# Substitutions in a minibinder against lumazine synthase

A phenylalanine on a loop marks one edge of this site on bacterial 6,7-dimethyl-8-ribityllumazine synthase. Beside it come an asparagine and an aspartate, then a patch of aliphatic side chains bordered by charged ones.

The target sequence: MSTDSPTTPTSRPWSPTVVEALLDGTGMRIGIVCGRFNDLVTERLLAGAEGGLRRHGVDGDDVTVVWVPGGYEIPLVARRLAASGGCDAVIALGAVIRGATGHYDQVANQVAAGLQRASMDTDVPVVFGVLTVESIEQALERAGTKAGNKGEEAAVTAIEMVDVLRRLPGPSA

The starting binder, a helical design of 65 residues: SKYQFENEKEKIRVLVEMAKELKEELKGIPDIREALKIGYAYAKKRFDEEDAKDFLIALQLLLQQ

Co-folded model of the target and the binder:
Amino acid sequence: MSTDSPTTPTSRPWSPTVVEALLDGTGMRIGIVCGRFNDLVTERLLAGAEGGLRRHGVDGDDVTVVWVPGGYEIPLVARRLAASGGCDAVIALGAVIRGATGHYDQVANQVAAGLQRASMDTDVPVVFGVLTVESIEQALERAGTKAGNKGEEAAVTAIEMVDVLRRLPGPSA
Amino acid sequence: SKYQFENEKEKIRVLVEMAKELKEELKGIPDIREALKIGYAYAKKRFDEEDAKDFLIALQLLLQQ
């Protein structure tokens, strides 16, 4: 008697293919774009990102860091690096803090949209490591050494995304 | 001697408060880079290296608002 009748599918295992990255950055080439507007915060994020890359095996000779004037300029350079054929991933770093003016939401949204567009257009991970926070206290918390660092998190994300994509079928010619 | 903090939350609160007070003292200085040099000297006298860096971040963000 077969147990594979239409009314009892429990005889067949349900076993999806699971793709999960290894956090091994060996041989990866990483571009980093830093916004200078809040450069003290961004330098802290950069240190976190460099530390994360190093701890996961990325060679410093394979890392390119580019400084731009502010957050609005980041997506253009990120796209250039992603399209260059010289980077396996790009990390964008910067800080946008809600101030007295209405610029915060527009800058934060335009940076995020531009980075997503750069990644989708080039098929290269472009990681959003830009702090978009409501207060100076939040900025200190997210760029800290004890409570976590968004730059370090972005570095791990970049490595994971490179490896995930390498494990998937490549795009069609 | 230099400030010591019980925890990260208290540190951040105190550093931001002190940076706000210093910003008011620096109102007569039009060049943010000059103001930050004064802020560095202020922080160096009061905080260890890591806390002084956090103070300067707070001060820069306040001066650029």

Every structure and binding outcome here is computed by a model rather than measured. Substitutions are always in the binder, and each variant is built on and compared with the current lead, initially the starting design.

## I12K/Q60I/Q64Y

I12, on the binder's first helix, lies against target E137, L140 and E141. On its third helix, Q60 hydrogen-bonds to target D39 and the L40 backbone, and Q64 to the target's F37 backbone. From what the model says, this combination likely diminishes binding greatly. No reliable bound arrangement emerges, so there are no contacts from which to apportion blame.

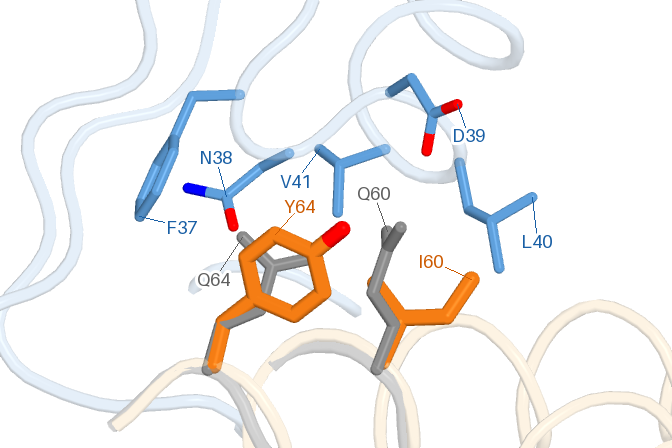
Q64Y and Q60I laid onto the earlier pose near target F37, N38, D39 and L40, with old side chains gray, new ones orange and target residues blue. Each close-up shows one of several predicted models, with close polar atoms joined by dashes; the text goes by what most predictions agree on, which may be fewer bonds.

## Q64N

This shortens by one methylene the amide that reaches the target's F37 backbone. The binder is predicted to become stickier, and the variant becomes the current lead. N64 keeps that hydrogen bond, rests against F37 and adds a bond to target N38, which binder Q60 now touches too. The shorter amide probably fits this loop more closely.

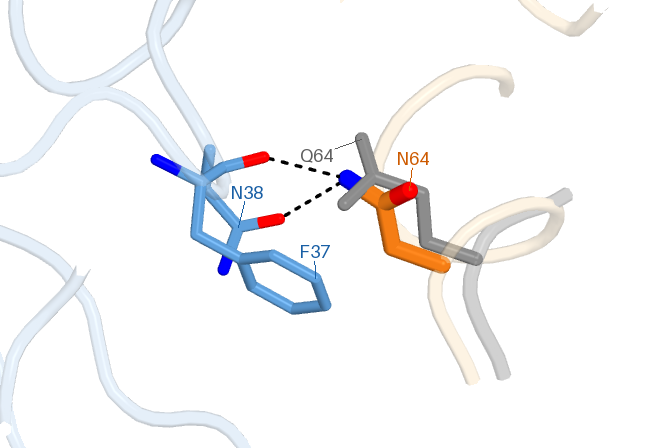
Q64N beside target F37 and N38.

## Q60M/L61S/N64G

Binder Q60 and N64 hydrogen-bond along the target's F37 to L40 stretch, while L61 sits between them against target N38, I97 and I136. The modelled interface is far less stable, and the binder finds no convincing placement. Losing both amides and a hydrophobic anchor is a plausible cause, though their shares cannot be separated.

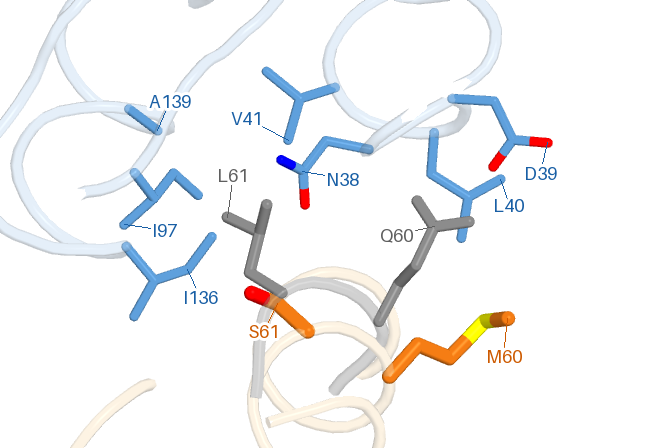
L61S and Q60M with target N38, D39, L40, I97 and I136.

## Q60F/N64V/Q65D

The same two amides are replaced, along with terminal Q65, which bonds to the backbone of target R98. These substitutions are expected to make binding much weaker. F60 still touches target N38 and L40 but makes no hydrogen bonds, V64 only grazes N38, and D65 has no lasting partner. Nonpolar contact seems a poor replacement for the polar bonds here.

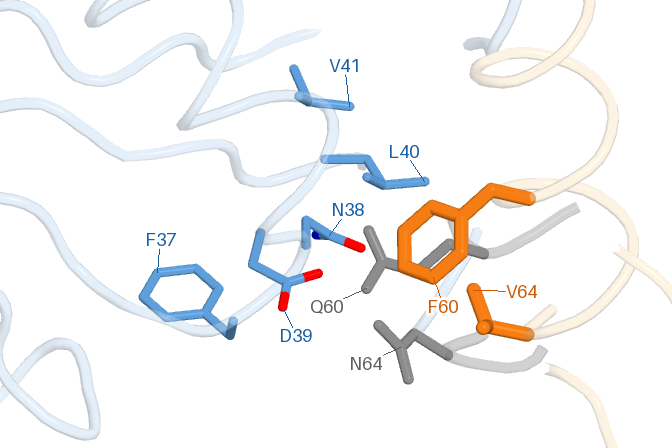
Q60F and N64V along target F37 to V41.

## D54Y/L61H

On the third helix, D54 forms a salt bridge with target R44 and touches L140, while L61 meets target N38, I97 and I136. The predicted effect is strongly unfavorable. Y54 lies against target R44, L140 and G144, H61 retains only I136, and binder Q60 loses a hydrogen bond to target D39. A polar imidazole may suit the aliphatic patch poorly, although this pair alone cannot establish that.

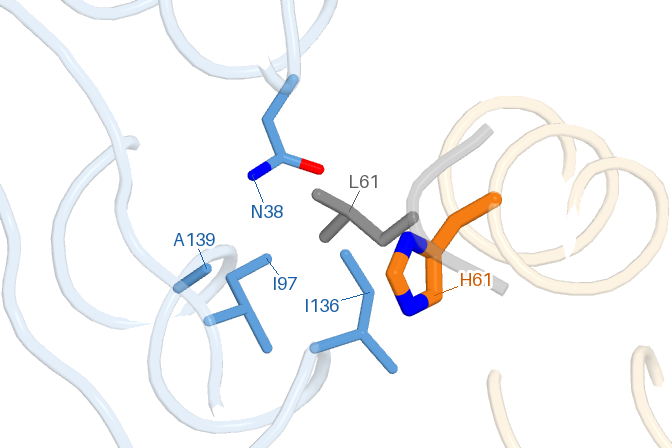
L61H among target N38, I97, I136 and A139.

## K11R/I32E/K45E

K11 on the first helix and I32 and K45 on the second have no persistent contact with the target. According to the model, the trio likely enhances binding, and all three are carried forward. Binder L36 now meets target L40, and binder Q65 meets target G99. Yet R11 and E45 make no steady contact, and E32 sits near the like-charged target D39, so the contacts do not readily explain the gain.

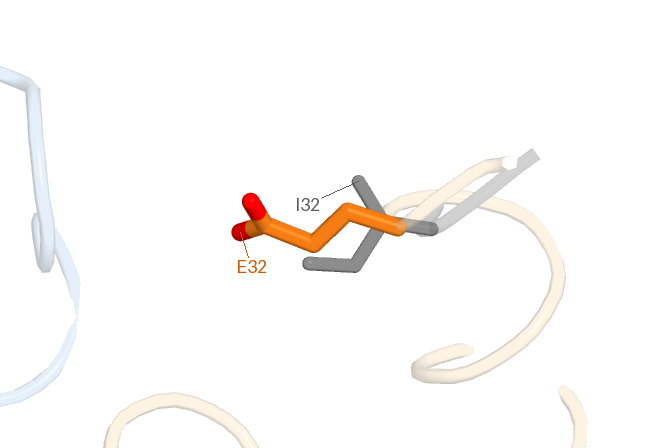
I32E, with no target residue near enough to draw.

## K53M/Q60H/L61F

K53, on the third helix, only brushes target R44; Q60 bonds to target D39 and L40, and L61 rests on the target's two isoleucines and N38. The binder comes out less sticky in the prediction. Its pose shifts, with M53 against R44, H60 against L40 without hydrogen bonds, and F61 on I97 and I136. The rings may be hard to seat while preserving the polar contacts.

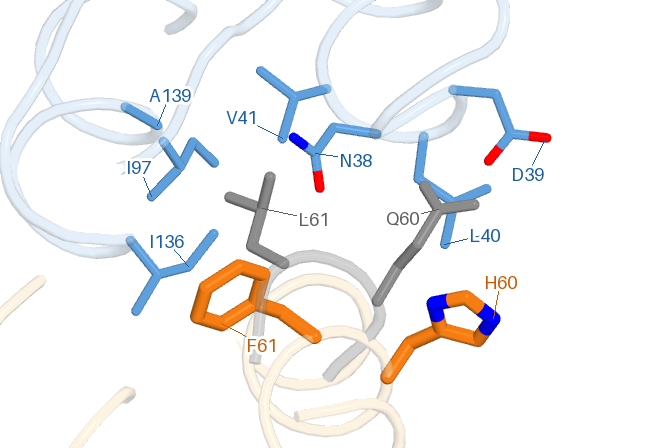
L61F and Q60H with target N38, D39, L40, I97 and I136.

## N64Y

In the current lead, N64 leans on target F37 and hydrogen-bonds to N38. With tyrosine there, the computed interface is far less stable. Y64 finds no regular partner, and binder Q60 loses its packing against target N38. This lone substitution shows that the position matters, presumably because a large ring cannot reproduce the small amide's fit.

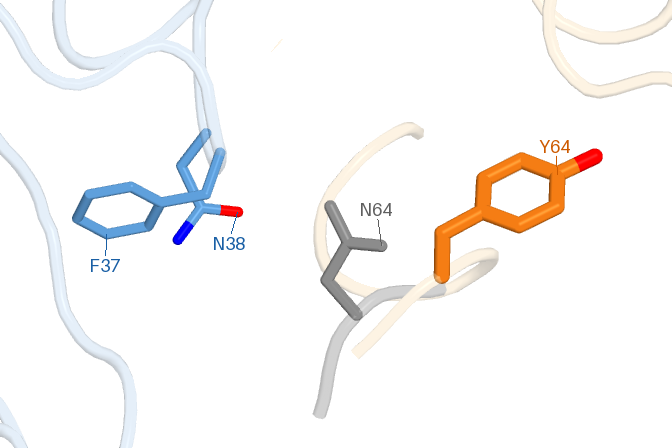
N64Y beside target F37 and N38.

## K27R/L62A

K27 lies in a binder loop without steady target contact, and L62, on the third helix, touches target I136. The pair is expected to make binding tighter, and both join the current lead. R27 stays unengaged and A62 hardly reaches I136, but binder L61 gains target V41 and binder Q65 gains I136. Trimming the leucine may let the helix end settle closer, though neither substitution is tested alone.

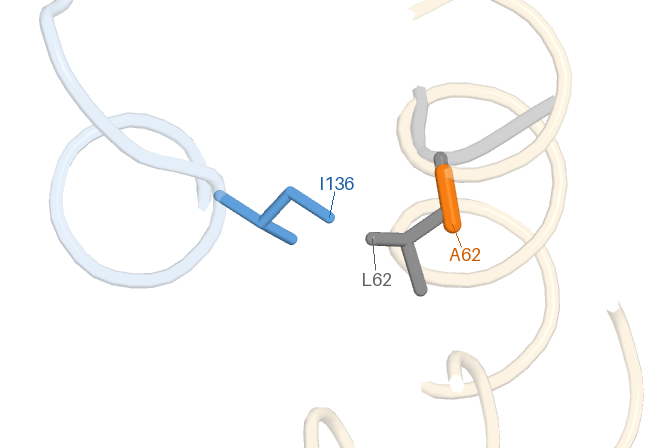
L62A next to target I136.

## Y3M

Y3, near the binder's N terminus, makes no sustained contact with the target. The predicted effect is neutral, and the current lead stands. M3 is equally uninvolved, as fits a position outside the interface.

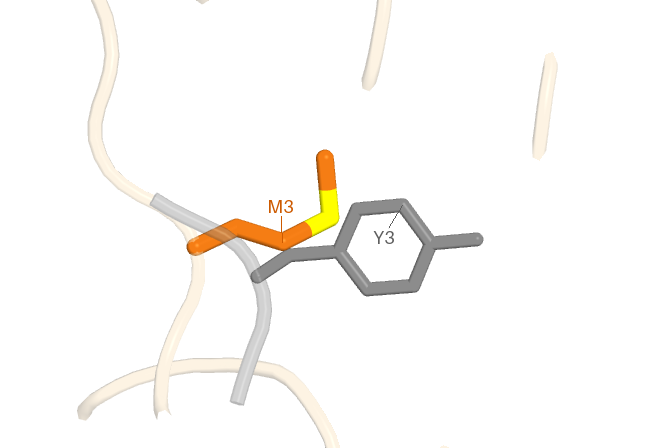
Y3M, with no target residue close enough to show.

## L61I

L61 now contacts target N38, V41, I97 and I136. By the model's account, its isomer likely leaves binding about the same, so leucine stays. I61 gives up N38 and V41 but holds both isoleucines, suggesting that aliphatic contact with those two is the main job here.

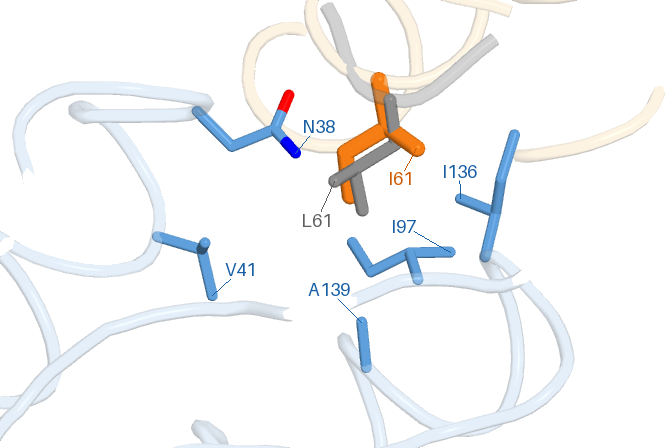
L61I among target N38, V41, I97 and I136.

## I12N

I12 at this stage rests against target E137. Asparagine leaves the modelled binder about as sticky as before and is not kept. N12 touches target L140 instead, so this first-helix position apparently need not be hydrophobic.

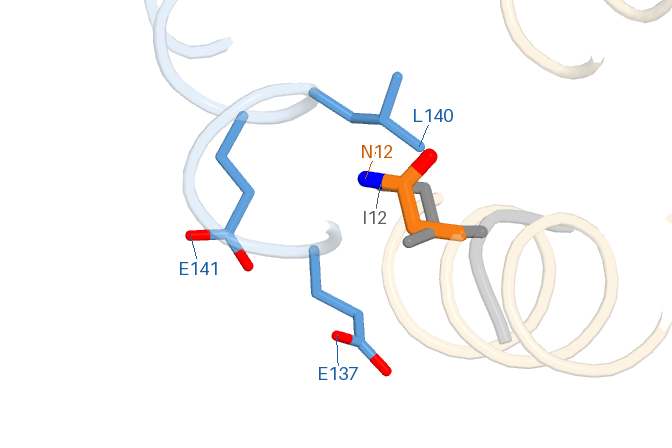
I12N near target E137, L140 and E141.

## R33N/L36F/N64Y

On the second helix, R33 forms a salt bridge with target D39 and L36 skims target L40; N64 holds target F37 and N38. The interface is predicted to be less stable. F36 makes fuller contact with L40, but the salt bridge disappears and Y64 scarcely reaches N38. Given its behavior alone, N64Y is the likeliest culprit.

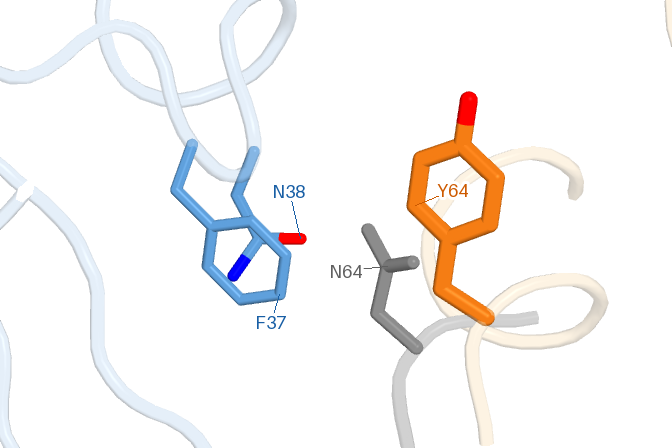
N64Y with target F37 and N38.

## L61K/N64T

L61 occupies the target's aliphatic patch, and N64 bonds to neighboring target N38. In the model, these substitutions make binding much weaker. No trustworthy pose results. Burying a lysine among isoleucines would be costly, and threonine may be too short to replace the amide, but both explanations are inferences.

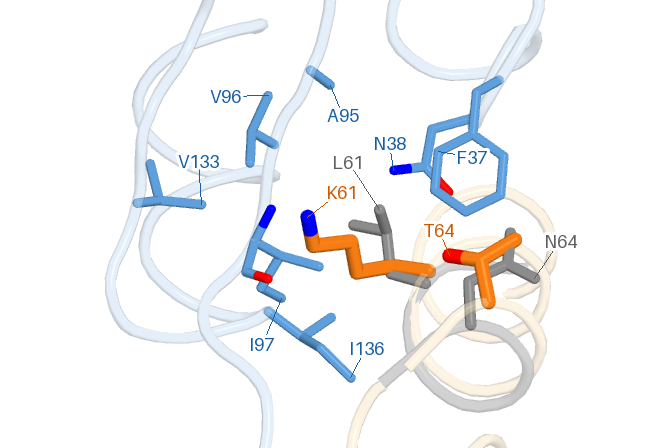
L61K and N64T laid onto the earlier pose near target F37, N38, I97 and I136.

## L56F/N64Y

L56, on the third helix, lightly touches target L40, while N64 engages target F37 and N38. The computed effect is strongly unfavorable. F56 lies against L40, but Y64 has no stable contact and binder R33 loses its bridge to target D39. Again, extra packing on L40 does not appear to compensate for losing the asparagine.

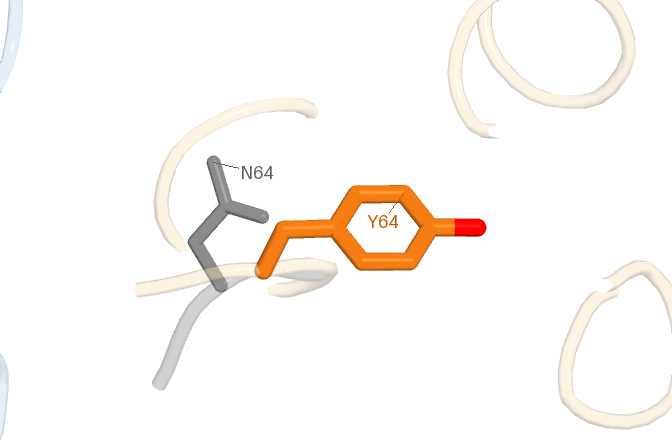
N64Y, with the old binder laid onto the new pose and no target residue within drawing range.

## A43G/I57L/Q60Y

A43, on the second helix, has no regular target contact. I57, on the third, sits on target L40, V41 and L140, and Q60 bonds to target D39 and L40. The model suggests that this set diminishes binding. L57 additionally reaches target R44 and A143, but Y60 keeps only the D39 backbone bond among its hydrogen bonds, and binder R33 loses its salt bridge. The polar losses may outweigh the added packing, and glycine could also loosen its helix.

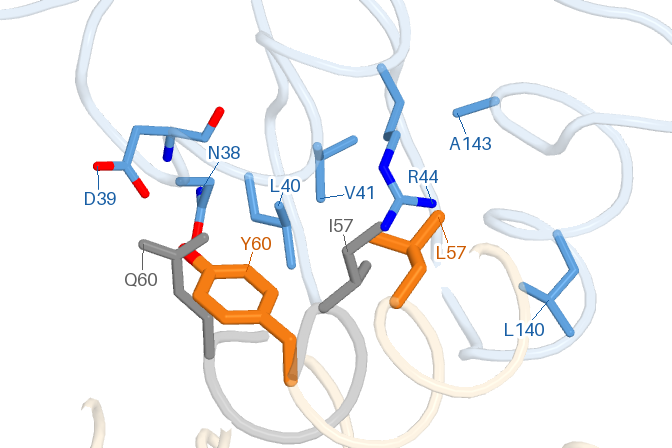
I57L and Q60Y with target D39, L40, V41, R44 and L140.

## D54Y

D54, paired with target R44 and touching L140, is now replaced on its own. The binder is predicted to be about as sticky as before, and aspartate stays. Y54 lies along R44 and hydrogen-bonds to it and to the backbone of target A143 and G144, plausibly offsetting the lost salt bridge. This points toward L61H as the problem in D54Y/L61H, although the background has since changed.

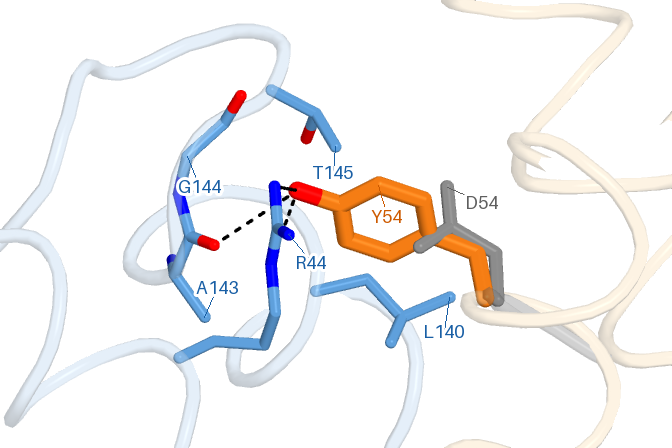
D54Y with target R44, L140, A143, G144 and T145.

## The final design and what the target wants

The best design carries K11R/K27R/I32E/K45E/L62A/Q64N and is predicted to bind far better than the start, with a confidently modelled interface.

Its sequence: SKYQFENEKERIRVLVEMAKELKEELRGIPDEREALKIGYAYAKERFDEEDAKDFLIALQLALNQ

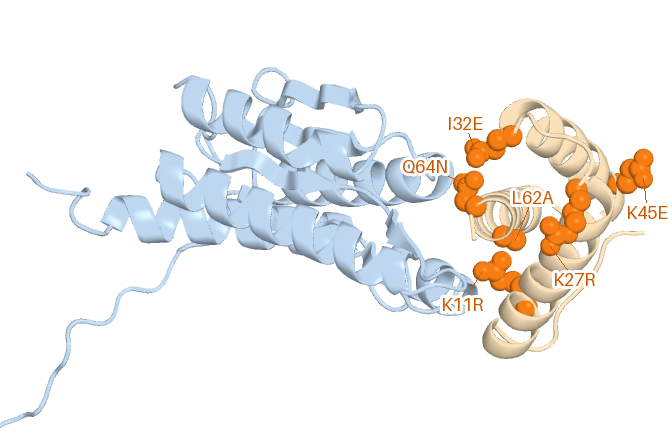
The final complex, with the target pale blue, the binder pale orange and side chains that differ from the start as orange spheres.

The predictions favor an interface carried by the binder's third helix. Its polar part wants glutamine at 60, bonding to target D39 and the D39 and L40 backbone, and asparagine at 64, against target F37 and N38. The case for N64 is direct, whereas Q60 is only ever replaced alongside other residues. The nonpolar part wants aliphatic side chains: I57 on target L40, V41 and L140, and leucine or isoleucine at 61 on target I97 and I136. A small residue suffices at 62.

Around this core, binder R33 pairs with target D39, binder Q65 bonds to the target's R98 backbone, and either aspartate or tyrosine at 54 engages target R44. Binder positions 3 and 12 show some tolerance. The predictions argue against tyrosine at 64, against combinations that put polar or charged residues at 61, and against trading the hydrogen bonds at 60 and 64 for hydrophobic bulk.